# Side-chain requirements of a nanobody for a MATH domain

A surface that mixes aromatic rings, charged side chains and exposed backbone poses a chemical problem: a binder must cover the nonpolar groups while replacing the hydrogen bonds that polar groups make with water. The MATH domain of *Xenopus laevis* speckle-type POZ protein-like presents such a surface. All structures and binding outcomes here come from computation rather than experiment.

Target sequence: KFSYMWTINNFSFCREETGEVLKSSSFSSGPNDKLKWCLRVNPKGLDDESKDYLSLYLLLVSCPKNEVRAKFKFSLLNSKNEETKAMESQRAYRFVQGKDWGFKKYIRRDFLLDEANGLLPDDKLTLYCEV

Starting nanobody: QVQLQESGGGLVQPGGSLRLSCAASGFTFSRSYMYWVRQAPEKGLEWVSTIWPDGSEKYYKDSVKGRFTVSRDNAKNTLYLQMNSLKPEDAAQYYCAKDVAEFTGTVDVPGDEIYRGQGTQVTVSS

Numbering is sequential along each chain and follows no antibody scheme. Each variant is built on, and compared with, the best design so far, and its substitutions are carried forward only where stated.

## 1. D99V

Binder D99, in CDR3, forms a salt bridge with target K99 and rests against target W101. In the model, D99V seems to hurt binding severely. No reliable pose emerges, plausibly because valine cannot pair with the lysine.

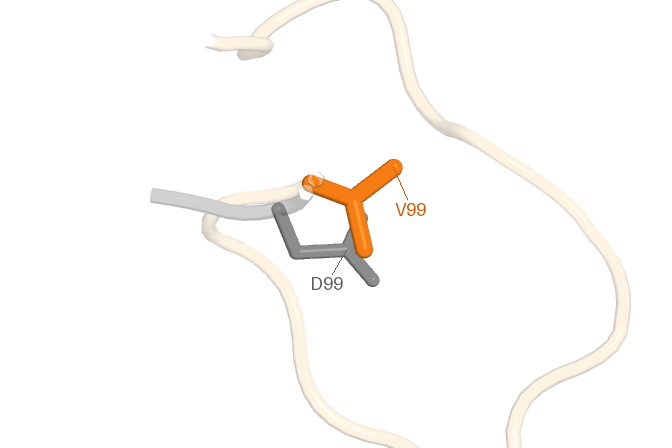
D99V, old binder superposed on the new pose, with the old side chain gray and the new orange; target residues, blue in close-ups, are too distant to draw. Throughout, dashed lines are the polar contacts of just the one model drawn; the discussion ignores those that don't recur across predictions.

## 2. Y59T, D99E and G111Y

Binder Y59, in CDR2, lies against target V61, Q97 and G98; D99 pairs with target K99; and G111 grazes target R91, Y93 and W101. Given these substitutions, expected binding is greatly diminished. The complex cannot be modelled confidently, so retaining the charge at 99 appears insufficient in this combination.

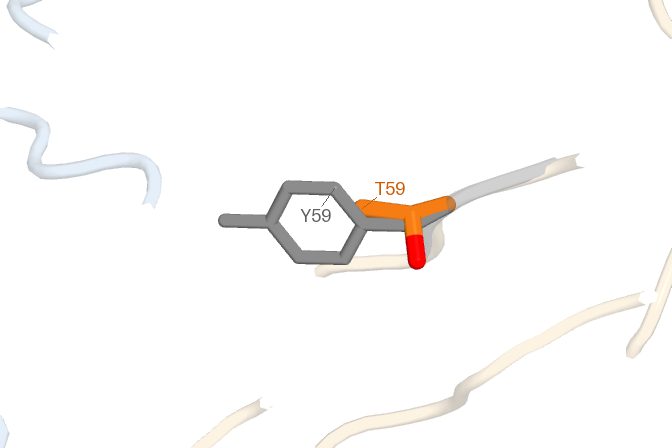
Y59T, with the old binder superposed on the new pose.

## 3. E102Y and G111D

In CDR3, E102 has no stable partner, and G111 only skims the target. The modelled variant is seemingly a weaker binder. Y102 meets target Y57, W101 and G102, hydrogen-bonding to backbone, while D111 finds no partner. The pose shifts and binder Y35 leaves target V96, which may outweigh the new contacts.

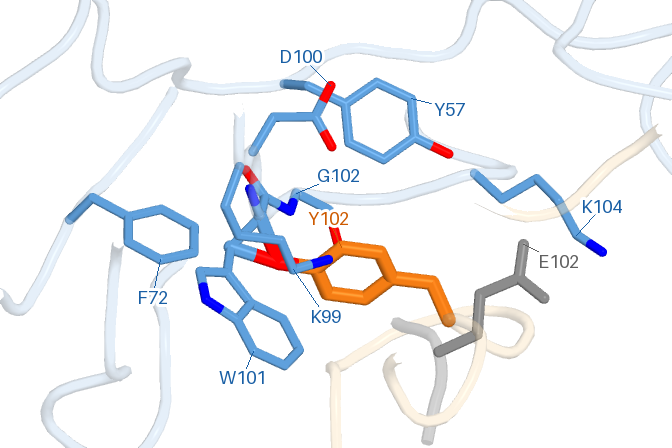
E102Y with target Y57, W101 and G102.

## 4. E102F, F103T and V109Y

Binder E102 and F103 lack lasting contacts, whereas V109 makes backbone hydrogen bonds to target R91 and Y93. With these substitutions, predicted binding comes out weaker. No dependable structure is available to show why.

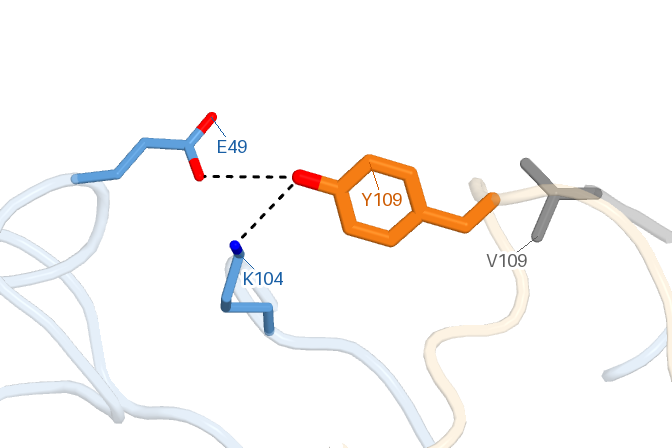
V109Y with target E49 and K104.

## 5. Y35A and T50Q

Y35, in CDR1, covers target V96; T50, in CDR2, hydrogen-bonds to the backbone of target Q97 and abuts target G98. This pair is predicted to hurt binding badly. The pose is uncertain; removing a ring, lengthening a closely fitted side chain, or both could be responsible.

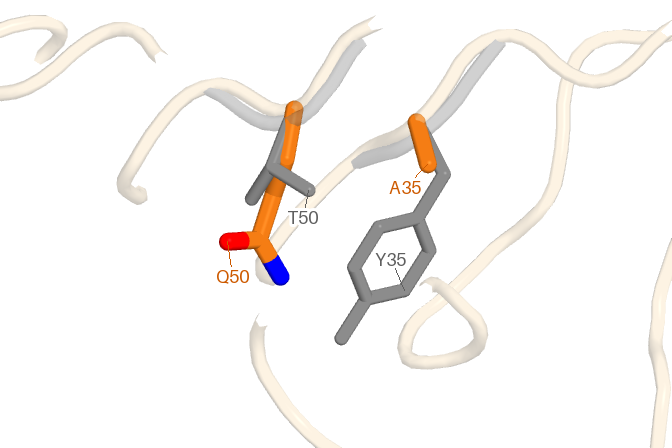
T50Q and Y35A, with the old binder overlaid on the new pose.

## 6. D108Y and D112Q

Binder D108 brushes target Q90 and Y93, and D112 forms salt bridges with target R69 and R91. Given both substitutions, the model expects essentially unaltered binding. Y108 contacts target Q90 and R91, while Q112 hydrogen-bonds to the backbone of target A92. Binder D99 switches from target K99 to R94. The new contacts may offset the lost charge pairs.

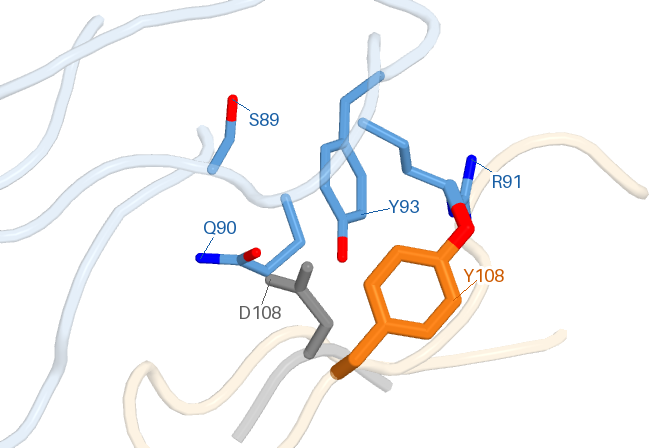
D108Y with target S89, Q90, R91 and Y93.

## 7. T104F and G105H

Both CDR3 residues lightly touch target K104, and G105 also grazes target F103. Modelled in complex, the variant seems about as strong a binder. F104 settles among target F72, Y93, W101 and F103, while H105 stays peripheral. The contacts do not clearly explain why this aromatic packing brings no gain.

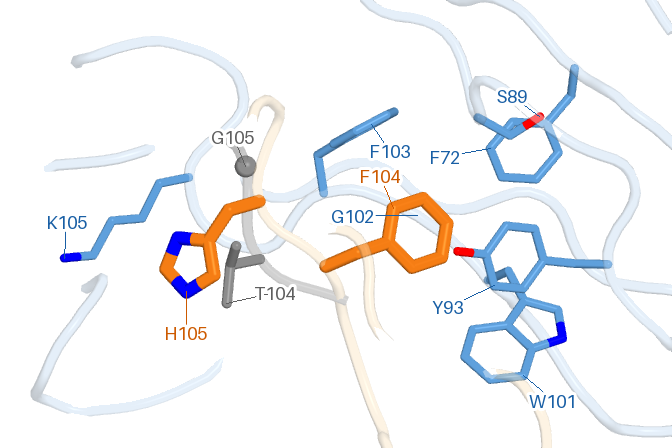
T104F and G105H with target F72, Y93, W101 and F103.

## 8. A101P and E102Y

Binder A101 just reaches target W101, and E102 is unengaged. With these substitutions, computed binding comes out far weaker. No trustworthy pose results. Proline may restrict the CDR3 backbone, although its effect cannot be separated from the tyrosine's.

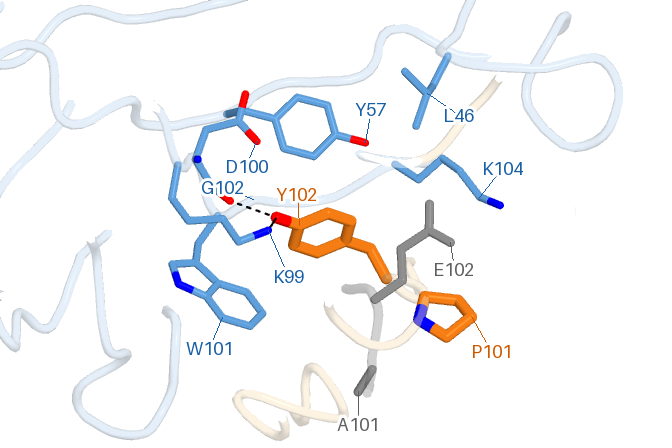
E102Y and A101P with target Y57, D100 and W101.

## 9. S32Y, T104S and G111S

S32, in CDR1, has no steady partner; T104 skims target K104, and G111 skims target R91, Y93 and W101. This set seems to help predicted binding and is carried forward. The new residues themselves make little or no contact, but binder D112 gains packing against target W101 and a hydrogen bond to the backbone of target R94. The benefit may therefore come through loop conformation.

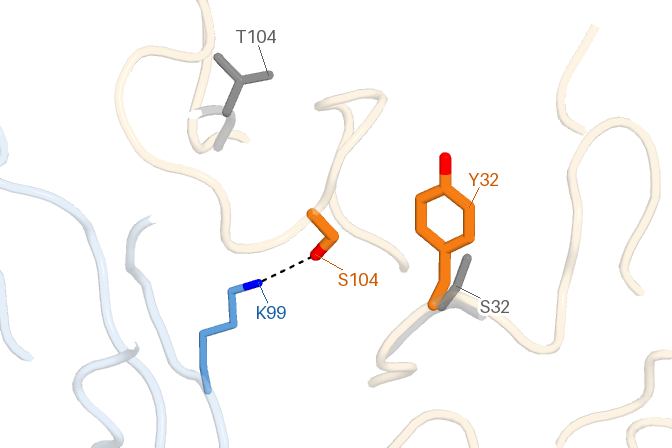
T104S and S32Y with target K99, the old binder overlaid on the new pose.

## 10. F103G and T106D

Binder F103 now grazes target K104, and T106 lies loosely by target Y57, W101, G102 and K104. Given this pair, expected binding is improved, and both are kept. The new residues stay marginal, yet binder S104 gains packing against target Y57 and a hydrogen bond to target D100, whose backbone now pairs with that of binder G105. Glycine's flexibility or aspartate's charge may help seat the loop, although binder D112 loses its bonds to target R69 and R94.

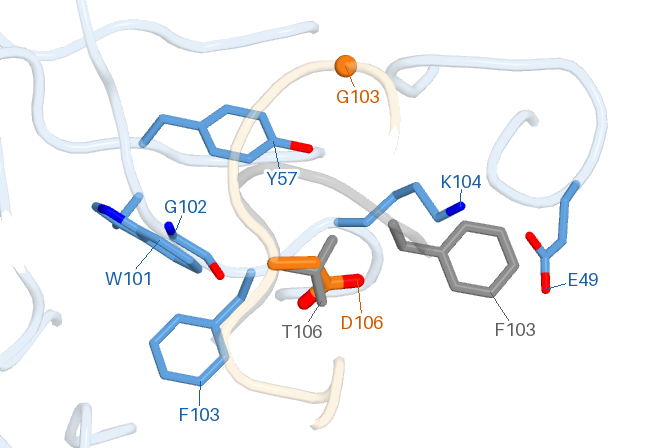
T106D and F103G with target W101, G102, F103 and K104.

## 11. S104T and V107L

Binder S104 hydrogen-bonds to target R40 and D100, while V107 sits among target F72, Y93 and F103. The modelled variant is seemingly no different as a binder. T104 loses those hydrogen bonds, and binder G105 its backbone bond to target D100. In possible compensation, L107 reaches target W101 and binder D112 regains target R69 and R94.

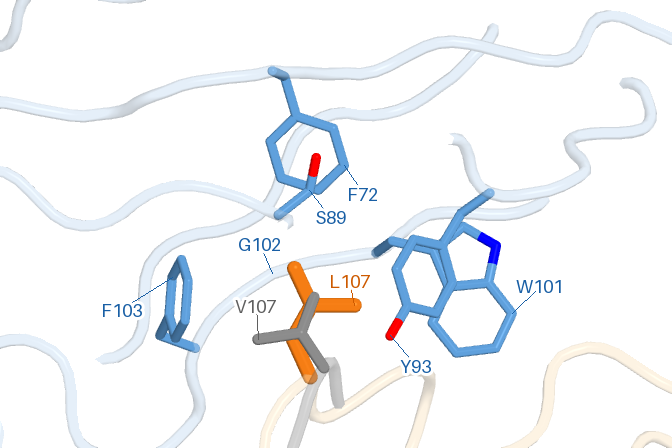
V107L with target F72, Y93, W101 and F103.

## 12. P110Y

P110, in CDR3, makes glancing contact with target R91. Tyrosine seems to hurt predicted binding slightly. It only brushes target R91 and Y93, and binder Y33 loses its packing against target K99, suggesting that the ring adds bulk without a useful fit.

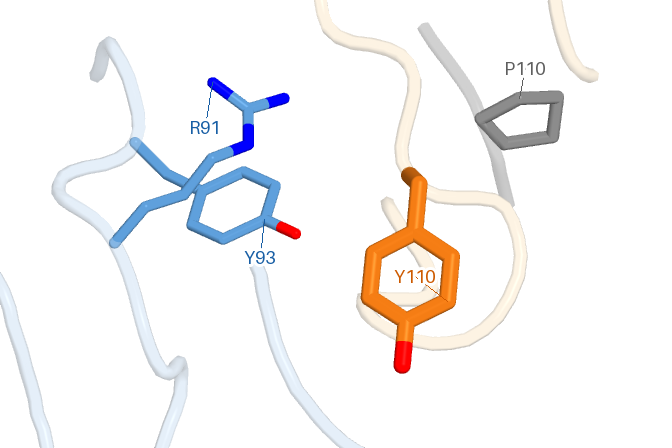
P110Y with target R91 and Y93.

## 13. S104L

Binder S104 bonds to target R40 and D100 and rests on target Y57. Given leucine, the model expects diminished binding. L104 lies against target L46 and K104 instead, and binder G105 loses its backbone bond to target D100. The lost hydrogen bonds probably matter, although variant 11 suggests that they can be offset.

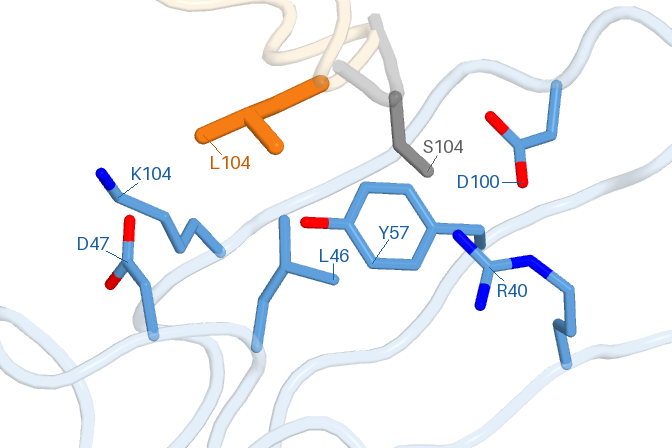
S104L with target R40, L46, D100 and K104.

## 14. W52E and S104Y

W52, in CDR2, lies against target R40 and L59 and hydrogen-bonds to the backbone of target G98; S104 also engages target R40. With both replaced, predicted binding comes out far weaker. No convincing pose remains. Glutamate probably cannot replace the broad indole, and tyrosine may crowd the serine's site.

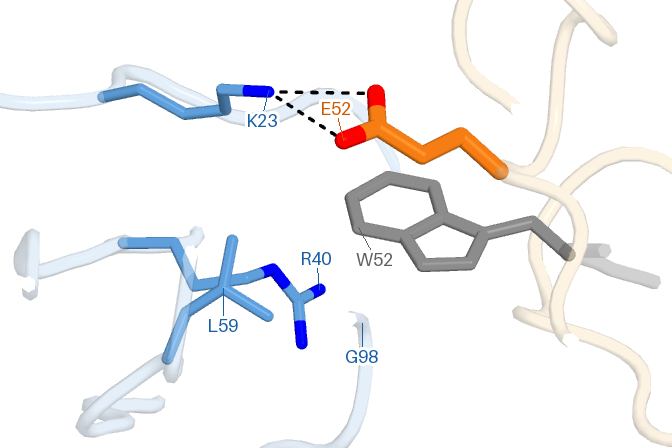
W52E with target K23, R40, L59 and G98.

## 15. Y33K, G103S and S104T

Y33, in CDR1, contacts target K99 and, like S104, hydrogen-bonds to target D100; G103 grazes target K99. This combination seems to hurt modelled binding. K33 forms a salt bridge with target D100, and T104 bonds to the backbone of target K104 and K105. However, the pose moves, parting binder G105 from target D100 and binder V107 from target F72, which may cost more than is gained.

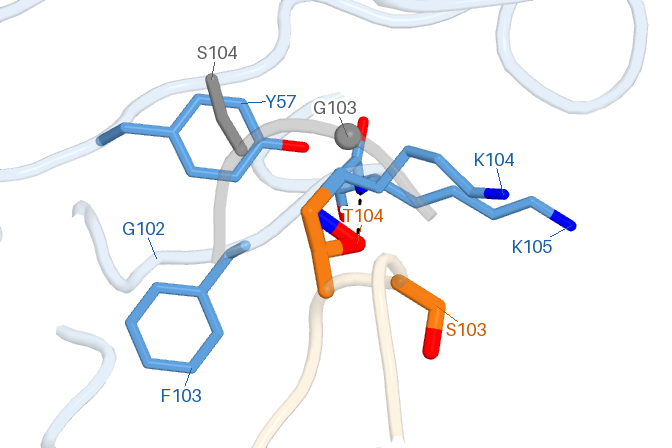
S104T and G103S with target Y57, K104 and K105, the old binder superposed on the new pose.

## 16. T50L, Y59M and G105L

Binder T50 and Y59 hold target Q97 and G98, while G105 pairs backbone to backbone with target D100 and G102. Given these substitutions, expected binding is sharply diminished. The binder cannot be placed reliably; the lost hydroxyl at 50, the lost ring at 59 and crowding at 105 are all possible causes.

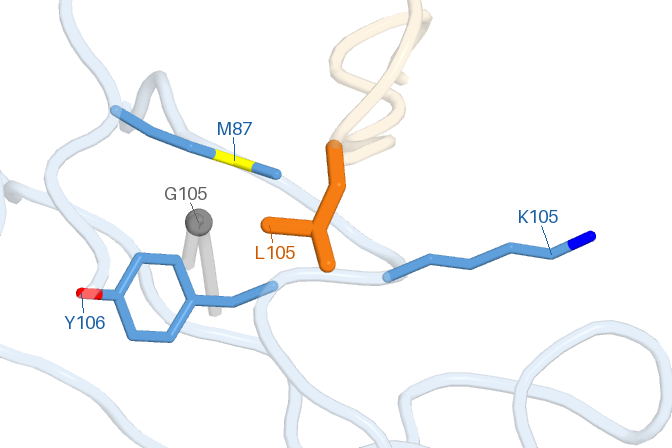
G105L with target M87, K105 and Y106, the old binder overlaid on the new pose.

## 17. P110D

Binder P110 still only skims target R91. Modelled in complex, the variant is seemingly a slightly stronger binder, and it becomes the best design so far. Binder D110 and V107 both gain contact with target W101, D106 meets target K104, and D112 recovers its bond to the backbone of target R94. Since tyrosine did not help, the gain probably reflects aspartate's size or polarity more than the removal of proline.

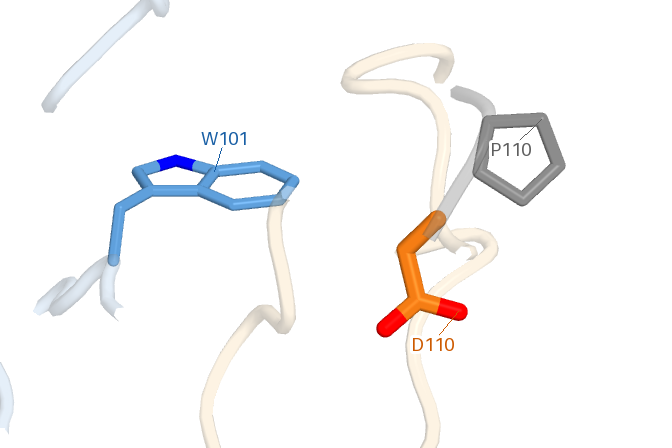
P110D with target W101, the old binder superposed on the new pose.

## 18. D110V and D112W

Binder D110 rests on target W101; D112 pairs with target R91 and contacts target Y93, R94 and W101. With these substitutions, computed binding comes out far weaker. V110 disengages, W112 lies against target K99 and W101, and binder V107 loses its backbone bond to target Y93. Nonpolar replacements apparently suit this arginine-rich edge poorly, though neither is tested alone.

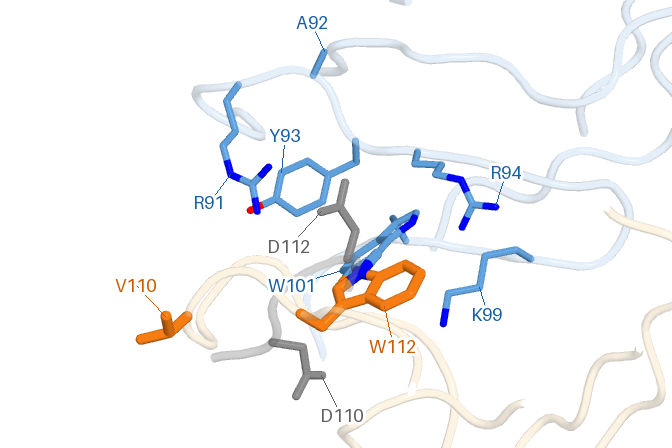
D112W and D110V with target R91, Y93, R94, K99 and W101.

## What the predictions favor

The best design overall is variant 17, carrying S32Y, F103G, T104S, T106D, P110D and G111S. Its predicted binding is far better than that of the start, and its interface is modelled with moderate confidence.

Final sequence: QVQLQESGGGLVQPGGSLRLSCAASGFTFSRYYMYWVRQAPEKGLEWVSTIWPDGSEKYYKDSVKGRFTVSRDNAKNTLYLQMNSLKPEDAAQYYCAKDVAEGSGDVDVDSDEIYRGQGTQVTVSS

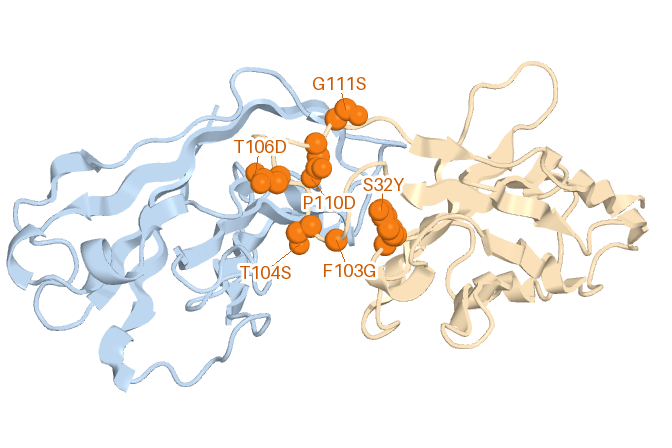
The final complex, target pale blue and binder pale orange, with side chains that differ from the start as orange spheres.

The predictions favor retaining the binder's aromatic Y33, Y35, W47, W52 and Y59, with the small hydroxyl-bearing T50, around the target stretch from V96 to D100. Acidic binder residues meet the surrounding positive charges: E57 pairs with target K23, D99 with target K99, and D112 with target R91. Of all these, only D99 is tested alone, and W47 and E57 are never varied.

In CDR3, the models favor small residues that let the backbones approach: glycine at 103 and 105, and serine at 104 for target R40 and D100. They accommodate valine or leucine at 107 against the target's aromatic cluster, and slightly prefer aspartate at 110. They disfavor valine at 99, leucine at 104, nonpolar residues at both 110 and 112, and combinations that strip the contacting aromatics from CDR1 or CDR2. Added contacts bring no predicted benefit in the variants where the pose shifts and existing ones are lost.